User: How does a binder grip a surface where acidic, basic and greasy side chains lie close together, when every buried charge must give up water? The target is a bacterial HicA family toxin from a type II toxin-antitoxin system, and the binder is a nanobody, numbered sequentially along its chain.

Target: MFAELRKRVKKLGFRKVRQKGSHIRFVHPDGRKTTIPDHGSKDVPKGLLLKIIRYDLEMDISDFF

Starting nanobody: QVQLQESGGGLVQAGGSLRLSCAASGSTGRFRYMGWYRQAPGKEREQVAGITSDGSPNYADSVKGRFTISRDNDTVYLQMNSLKPEDTAVYYCAAIFRSPTNPRLLRIYWGQGTQVTVSS

Here is the predicted structure of the unmutated complex.
């Protein structure tokens, strides 16, 4: 779910810096950035989830979960 | 494998000071980001302070002006002054390094935590 993804990135140290429409921008103090839709309890498409984890969070999938 | 050794916690009266340290060992490179998080009973873990490898510090609003983060190589220090009962929590060191098996990716490492208790 999108809400769980947003909670998880906050626990990883990302902070909300702004929102444009349904898109919330998160930034980590080390310079990493990601944008996550404000879609509440909707499921995150697997392709989007993997893209965020690998490319925006720069993490191995196994380390995220 | 990276290991984090935390020290410096304990019991202190309000208004007192403590200095936490976190030493990283076993890395094959320089850290990307190191810092401190804390978790009080019944609350979620929150970022307290952090520092990049180039020395740029970052602080939560609740600790600005009271806490100072610094680094010496792969050791990070948190000087905590003017402590308040609200600062009572388990403090966790966290370090972000390049993964040793896939250097395009990052890995976050956590210490075991050290208790800080501020009595009124």
């Amino acid at each position: 779910m999108f809400a769980e993804l947003r909670k998880r990135v906050k626990k990883l140290g990302f902070r909300k810096v702004r929102q444009k429409g349904s898109h919330i921008r998160f930034v980590h103090p080390d310079g990493r950035k990601t944008t996550i839709p404000d879609h509440g309890s909707k499921d995150v498409p697997k392709g989007l989830l993997l893209k965020i984890i690998r490319y925006d969070l720069e993490m191995d999938i196994s380390d995220f979960f | 494998q990276v290991q984090l050794q935390e020290s410096g916690g304990g019991l202190v009266q309000a208004g007192g000071s403590l200095r936490l340290s976190c030493a990283a060992s076993g890395s094959t490179g320089r850290f990307r980001y190191m810092g401190w998080y804390r978790q009080a009973p019944g609350k979620e873990r929150e970022q307290v302070a952090g520092i990049t490898s180039d020395g740029s510090p970052n602080y939560a609003d609740s600790v600005k002006g009271r806490f100072t983060i610094s680094r010496d190589n792969d050791t990070v220090y948190l000087q905590m002054n003017s402590l308040k009962p609200e600062d009572t929590a388990v403090y966790y060191c966290a370090a972000i390094f390049r993964s040793p098996t896939n250097p395009r990716l990052l890995r976050i490492y956590w210490g075991q935590g050290t208790q800080v208790t501020v009595s009124s």

Advisor: It has to offer charges a partner while covering nonpolar patches. Every structure and outcome here is computed, not measured.

User: Would asparagine 58 to threonine with leucine 106 to alanine help or hurt the interaction?

Advisor: Hurt, badly, in the prediction. The binder's Asn58, in CDR2, rests against target Pro29. Its Leu106, in CDR3, lies against target Arg32 and Glu58 and makes a backbone hydrogen bond with Glu58. Alanine would cover much less surface, but the mutant has no reliable pose to confirm that. The starting design remains the running best.

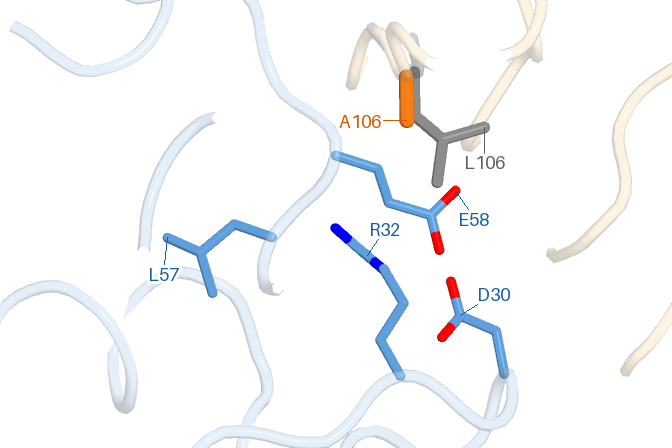
Leucine 106 to alanine, overlaid on the earlier pose near target Arg32 and Glu58, with the old side chain gray, the new orange and target residues blue. Dashes in these pictures mark polar contacts in a single prediction; a bond that most other predictions lack is treated as absent in the text.

User: If we swap in isoleucine 96 to glutamine and arginine 107 to glycine, does the binder hold on differently?

Advisor: Yes, its predicted hold weakens, and its placement becomes uncertain. In CDR3, Ile96 only grazes target His28, Asp30 and Arg32, while Arg107 forms a salt bridge with target Asp63. Glycine cannot make that bridge and may loosen the loop.

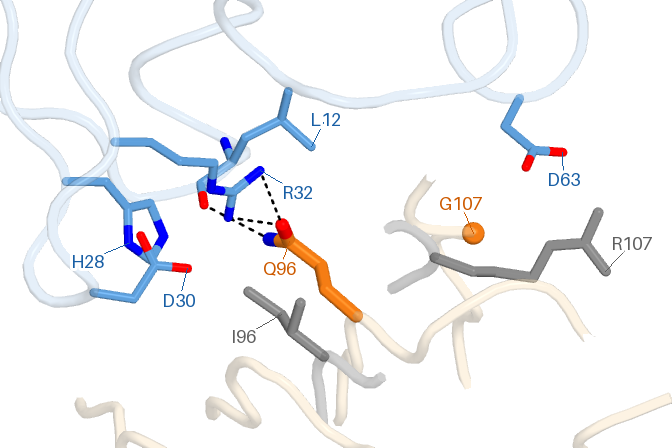
Isoleucine 96 to glutamine and arginine 107 to glycine, with target His28, Asp30, Arg32 and Asp63.

User: Are serine 99 to arginine and leucine 105 to tyrosine expected to increase affinity?

Advisor: Yes, a large increase is expected. The binder's Ser99 has no lasting contact, whereas Arg99 bridges to target Asp60 and Asp63, plausibly because it is long and positive. Leu105 lies against target Glu58, Met59 and Asp60, and Tyr105 keeps the latter two.

The framework contacts shift too. Binder Tyr37 gains a hydrogen bond to the backbone of target Gly13, and Gln47 gives up its bond to target Arg15 and replaces Asn58 against Pro29. Neither change can take sole credit, and both enter the running best.

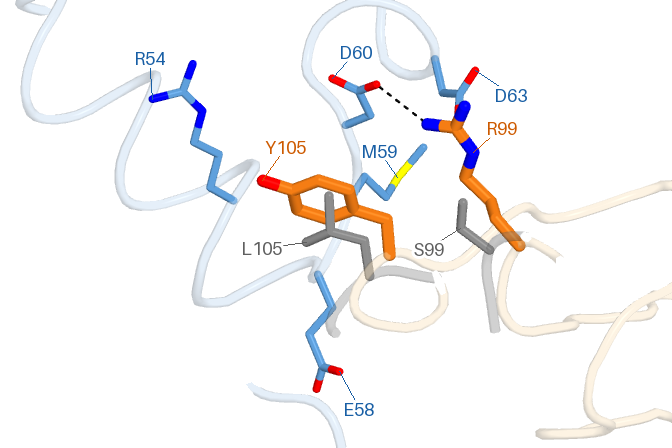
Serine 99 to arginine and leucine 105 to tyrosine, with target Met59, Asp60 and Asp63.

User: Would arginine 32 to asparagine with serine 56 to threonine help or hurt?

Advisor: It is predicted to hurt greatly, leaving no dependable pose. The binder's Arg32, in CDR1, pairs with target Asp30 and Glu58 and hydrogen bonds to Asp30's backbone, despite the like charge of target Arg32 nearby. Short, neutral asparagine cannot form those salt bridges. Ser56 has no steady contact to lose.

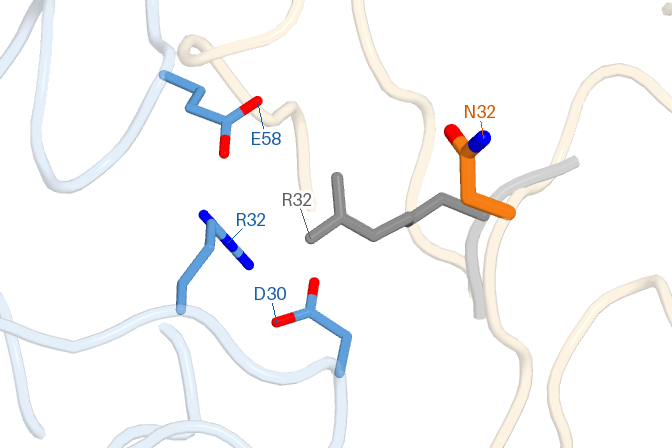
Arginine 32 to asparagine, overlaid on the earlier pose beside target Asp30 and Glu58.

User: Does swapping serine 53 to glycine and isoleucine 96 to tyrosine alter the hold?

Advisor: Yes, the modelled hold is far weaker, with no clear placement. The binder's Ser53 makes no regular contact and Ile96 only faint ones, so the contacts don't explain this.

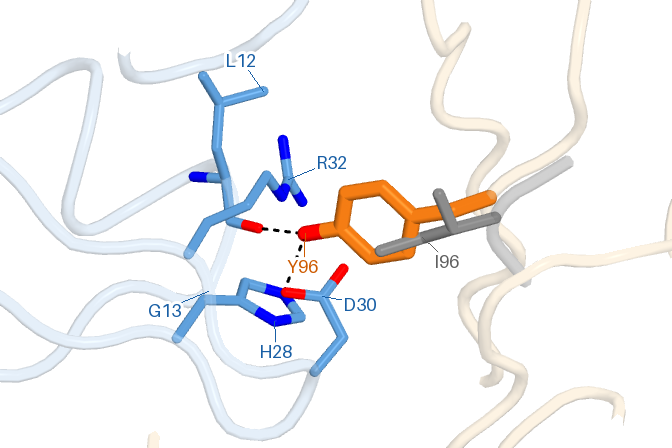
Isoleucine 96 to tyrosine, with target Leu12, His28 and Arg32.

User: Is arginine 32 to asparagine with isoleucine 96 to tyrosine expected to raise affinity?

Advisor: No, a large decrease is expected, and the pose is unresolved. Removing the binder's bridges to target Asp30 and Glu58 could be enough, so this says little about Tyr96 itself.

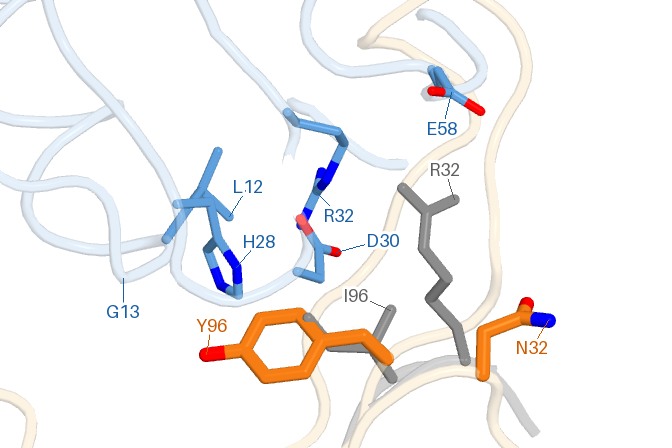
Arginine 32 to asparagine and isoleucine 96 to tyrosine, overlaid on the earlier pose near target His28, Asp30 and Glu58.

User: Would isoleucine 96 to glycine with tyrosine 105 to histidine help or hurt?

Advisor: Hurt, by a wide predicted margin, with no trustworthy pose. Histidine is smaller than the binder's Tyr105 and may cover target Met59 and Asp60 less well, while glycine could make CDR3 floppier.

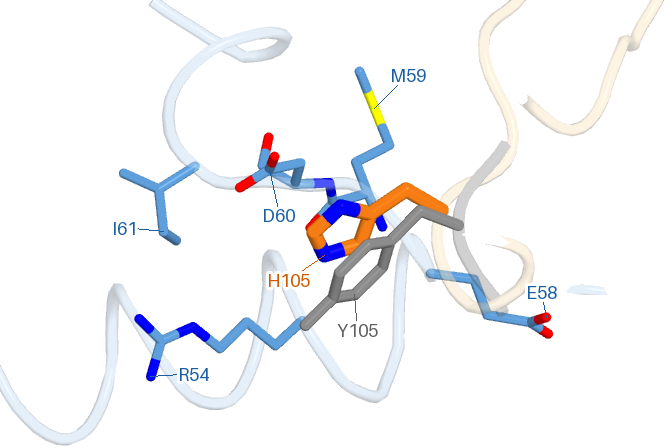
Tyrosine 105 to histidine, overlaid on the earlier pose near target Met59 and Asp60.

User: With arginine 32 to asparagine and arginine 98 to asparagine, does it hold differently?

Advisor: Yes, much more weakly in the model, and without a settled position. Both binder arginines pair with target Glu58, so the mutant removes two partners of that carboxylate, along with the bridge to Asp30.

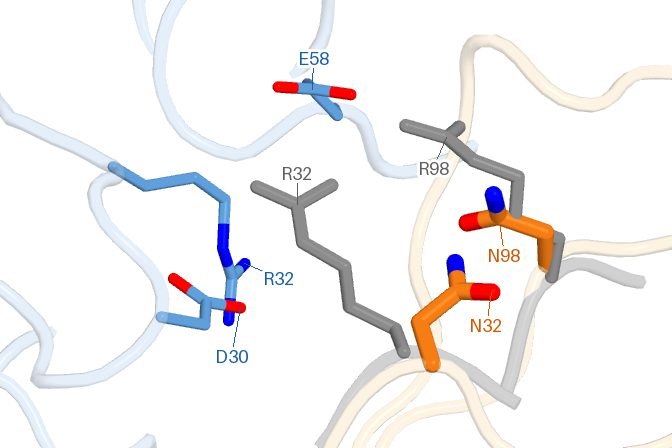
Arginines 32 and 98 to asparagine, overlaid on the earlier pose beside target Asp30 and Glu58.

User: Should isoleucine 96 to glutamate with tyrosine 105 to histidine increase affinity?

Advisor: No, a steep drop is expected. The pose is uncertain, but glutamate would put negative charge near target Asp30, and histidine again shrinks the ring over target Met59. Either could contribute.

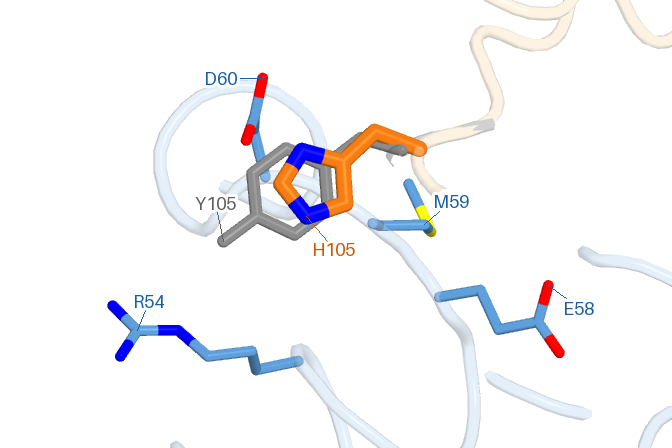
Tyrosine 105 to histidine, with target Glu58, Met59 and Asp60.

User: Would arginine 32 to lysine with arginine 104 to tyrosine help or hurt?

Advisor: The prediction says hurt, severely, with no credible pose. Lysine keeps the charge but lacks the forked guanidinium that may let binder Arg32 engage both Asp30 and Glu58. Binder Arg104 only brushes target Tyr55 and Glu58, though losing its charge could also matter.

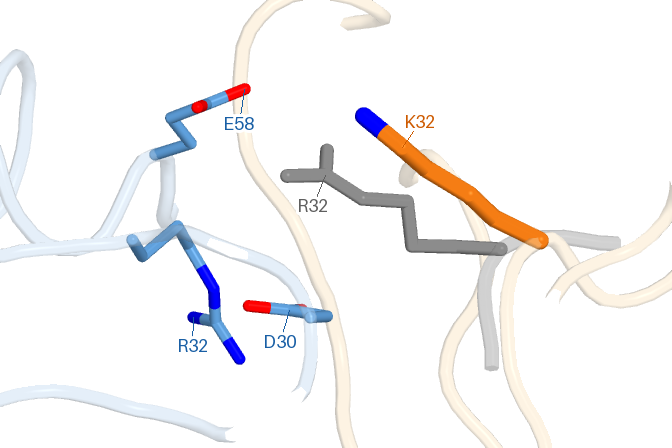
Arginine 32 to lysine, overlaid on the earlier pose beside target Asp30 and Glu58.

User: If we swap arginine 32 to glutamate and arginine 99 to threonine, does the hold change?

Advisor: Yes, the computed hold falls sharply, and no pose stands out. Glutamate would face target Asp30 and Glu58 with their own charge, and threonine cannot replace the salt bridges to Asp60 and Asp63.

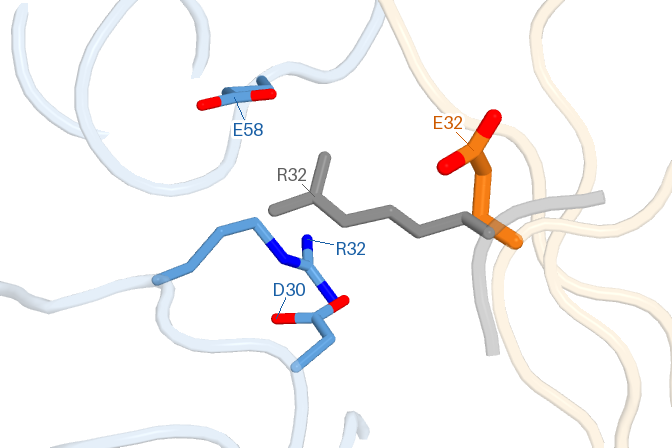
Arginine 32 to glutamate, with target Asp30, Arg32 and Glu58.

User: Is tyrosine 33 to asparagine with arginine 107 to tyrosine expected to increase affinity?

Advisor: No, a large loss is expected, with the placement in doubt. The binder's Tyr33, in CDR1, spreads across target His28, Pro29 and Asp30, probably too wide a patch for asparagine. Tyrosine at 107 has no charge to offer target Asp63.

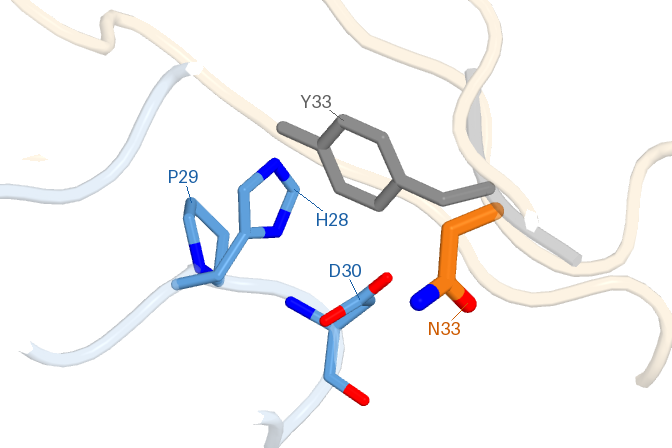
Tyrosine 33 to asparagine, overlaid on the earlier pose at target His28, Pro29 and Asp30.

User: Would arginine 98 to glutamine with arginine 107 to lysine help or hurt?

Advisor: Hurt, heavily, as modelled, and no firm pose emerges. Glutamine gives up the salt bridge to target Glu58. Lysine could in principle still pair with target Asp63, but its effect cannot be separated here.

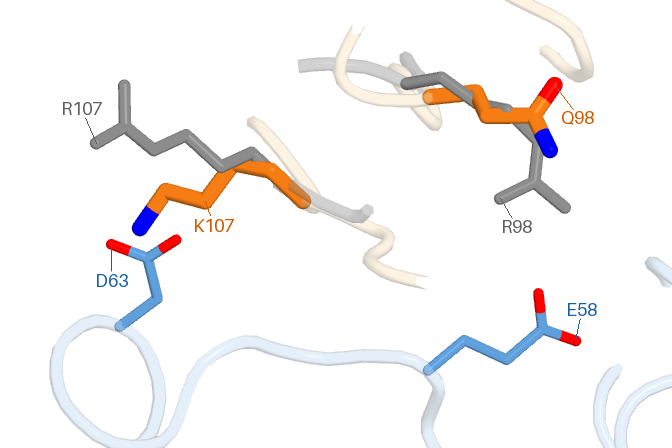
Arginine 98 to glutamine and arginine 107 to lysine, overlaid on the earlier pose near target Glu58 and Asp63.

User: Does swapping tyrosine 33 to valine and asparagine 58 to methionine alter the grip?

Advisor: Yes, the predicted grip is far weaker. Binder Val33 still meets target His28 and Asp30 but misses Pro29. Met58 settles against that proline, which Asn58 only skims in the running best. Meanwhile, binder Tyr37 and Gln47 stop packing against target Gly13 and Pro29. Covering the proline from another position apparently does not compensate.

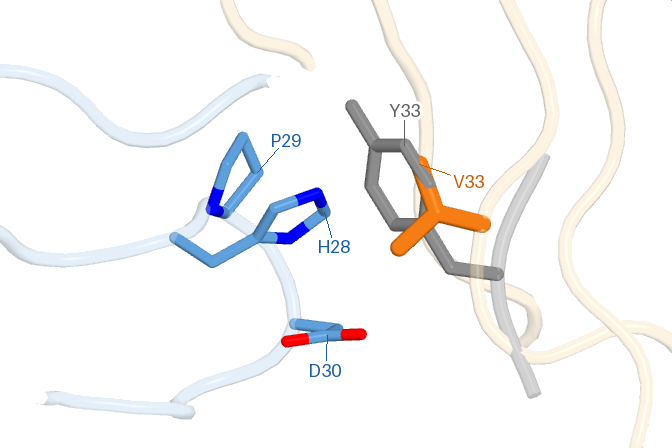
Tyrosine 33 to valine, with target His28, Pro29 and Asp30.

User: Is arginine 32 to lysine with leucine 106 to valine expected to improve affinity?

Advisor: No, a large decrease is expected, without a convincing pose. Both changes look conservative, yet lysine offers target Asp30 and Glu58 fewer hydrogen-bonding options, and the shorter valine may fall short of target Arg32 and Glu58.

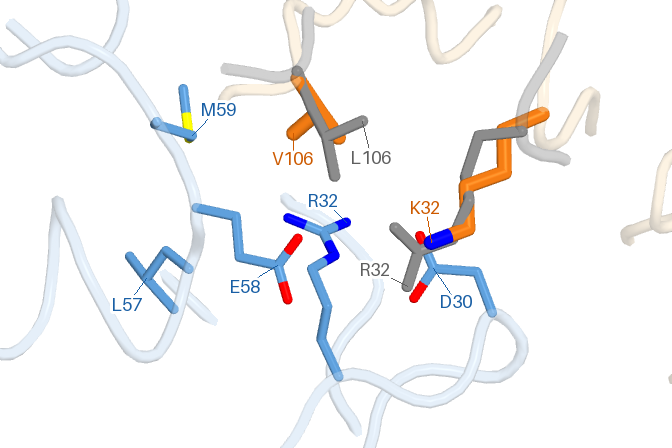
Arginine 32 to lysine and leucine 106 to valine, with target Asp30, Arg32 and Glu58.

User: Would isoleucine 96 to tyrosine with isoleucine 108 to leucine help or hurt?

Advisor: Help, according to the prediction. Where Ile96 makes only glancing contact, binder Tyr96 lies against target His28 and Arg32 and hydrogen bonds to the backbone of Leu12. Leu108 touches Leu12, as Ile108 does. Binder Tyr105 also picks up target Arg54, while Tyr37 and Gln47 let go of Gly13 and Pro29.

Tyrosine's ring and hydroxyl seem to suit this spot, but it also appears in two much poorer mutants, so its value likely depends on the accompanying changes. Both changes join the running best.

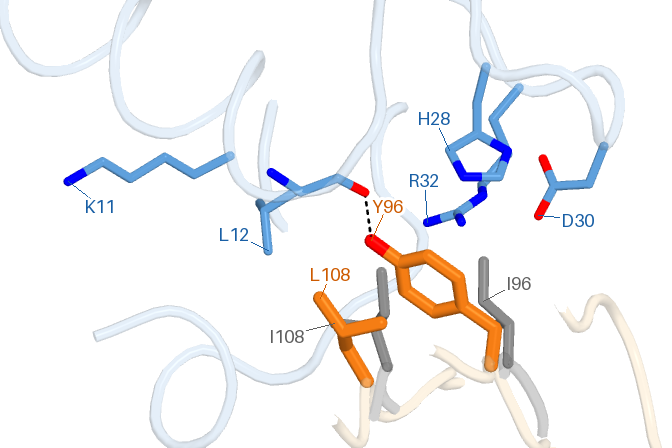
Isoleucine 96 to tyrosine and isoleucine 108 to leucine, with target Leu12, His28 and Arg32.

User: With tyrosine 33 to arginine and tyrosine 105 to phenylalanine, does it hold differently?

Advisor: Yes, far less well in the model, which cannot place it securely. Arginine replaces the flat ring on target His28, Pro29 and Asp30 with a flexible, charged chain. Phenylalanine removes only a hydroxyl from the ring now covering target Arg54, Glu58, Met59 and Asp60, and its share of the loss is unclear.

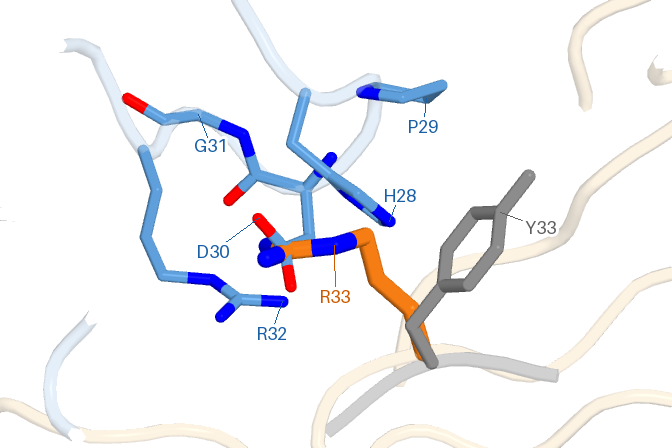
Tyrosine 33 to arginine, overlaid on the earlier pose at target His28, Pro29 and Asp30.

User: Should tyrosine 33 to lysine with leucine 106 to aspartate raise affinity?

Advisor: No, a major decrease is expected, with no reliable pose. Lysine gives up the ring over target Pro29, and aspartate would put a carboxylate where leucine rests against target Glu58, probably bringing repulsion and a desolvation cost.

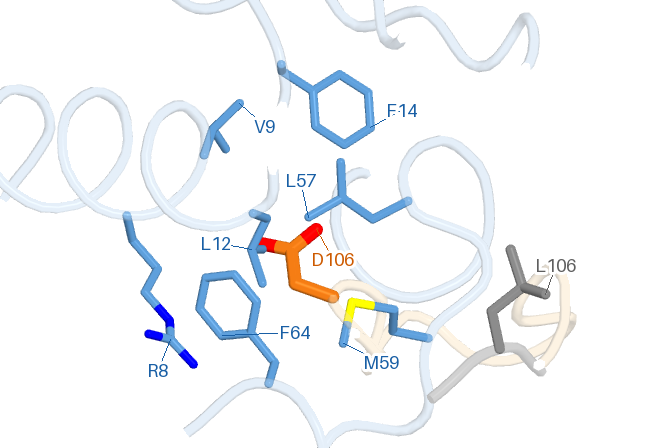
Leucine 106 to aspartate, overlaid on the earlier pose near target Leu12, Leu57 and Met59.

User: Would tyrosine 105 to tryptophan with arginine 107 to asparagine help or hurt?

Advisor: It is predicted to hurt. Binder Trp105 keeps tyrosine's contacts with target Arg54, Glu58, Met59 and Asp60, but Asn107 hardly reaches target Asp63. The lost salt bridge is the likelier cause, though neither change is isolated.

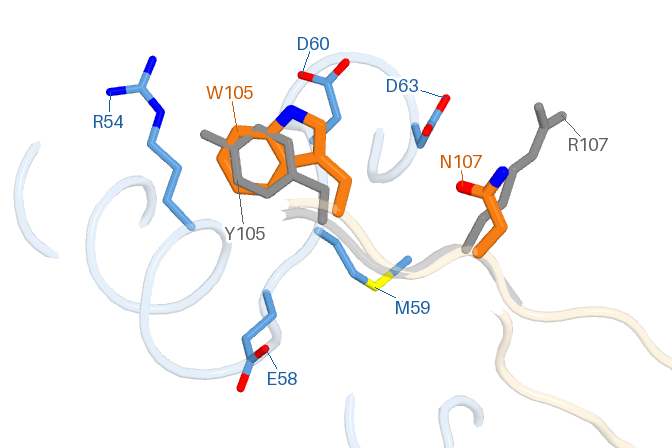
Tyrosine 105 to tryptophan and arginine 107 to asparagine, with target Arg54, Met59, Asp60 and Asp63.

User: Which design comes out best, and what does this target want?

Advisor: The best carries isoleucine 96 to tyrosine, serine 99 to arginine, leucine 105 to tyrosine and isoleucine 108 to leucine. It is predicted to bind far better than the start, with moderate confidence in its interface.

Final nanobody: QVQLQESGGGLVQAGGSLRLSCAASGSTGRFRYMGWYRQAPGKEREQVAGITSDGSPNYADSVKGRFTISRDNDTVYLQMNSLKPEDTAVYYCAAYFRRPTNPRYLRLYWGQGTQVTVSS

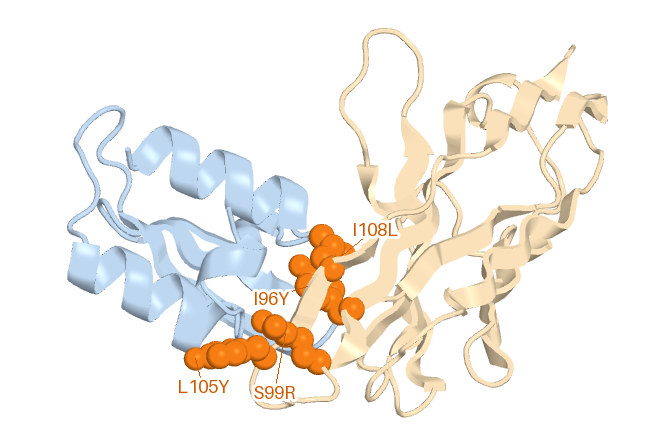
The final complex, with the target pale blue, the binder pale orange and side chains that differ from the start as orange spheres.

The predictions favor arginines facing the target's acids: binder position 32 for Asp30 and Glu58, 98 for Glu58, 99 for Asp60 and Asp63, and 107 for Asp63. Around them, they favor tyrosine at 33 over target His28 and Pro29, at 96 between Leu12, His28 and Arg32, and at 105 over Arg54 through Asp60. Leucines complete the surface, 106 against target Arg32 and Glu58, and 108 against Leu12.

Since changes come in pairs, each preference is an inference. The predictions argue against replacing those arginines, even with lysine at 32 or 107, against shrinking the side chains at 33, 105 or 106, and against adding carboxylates near the target's own.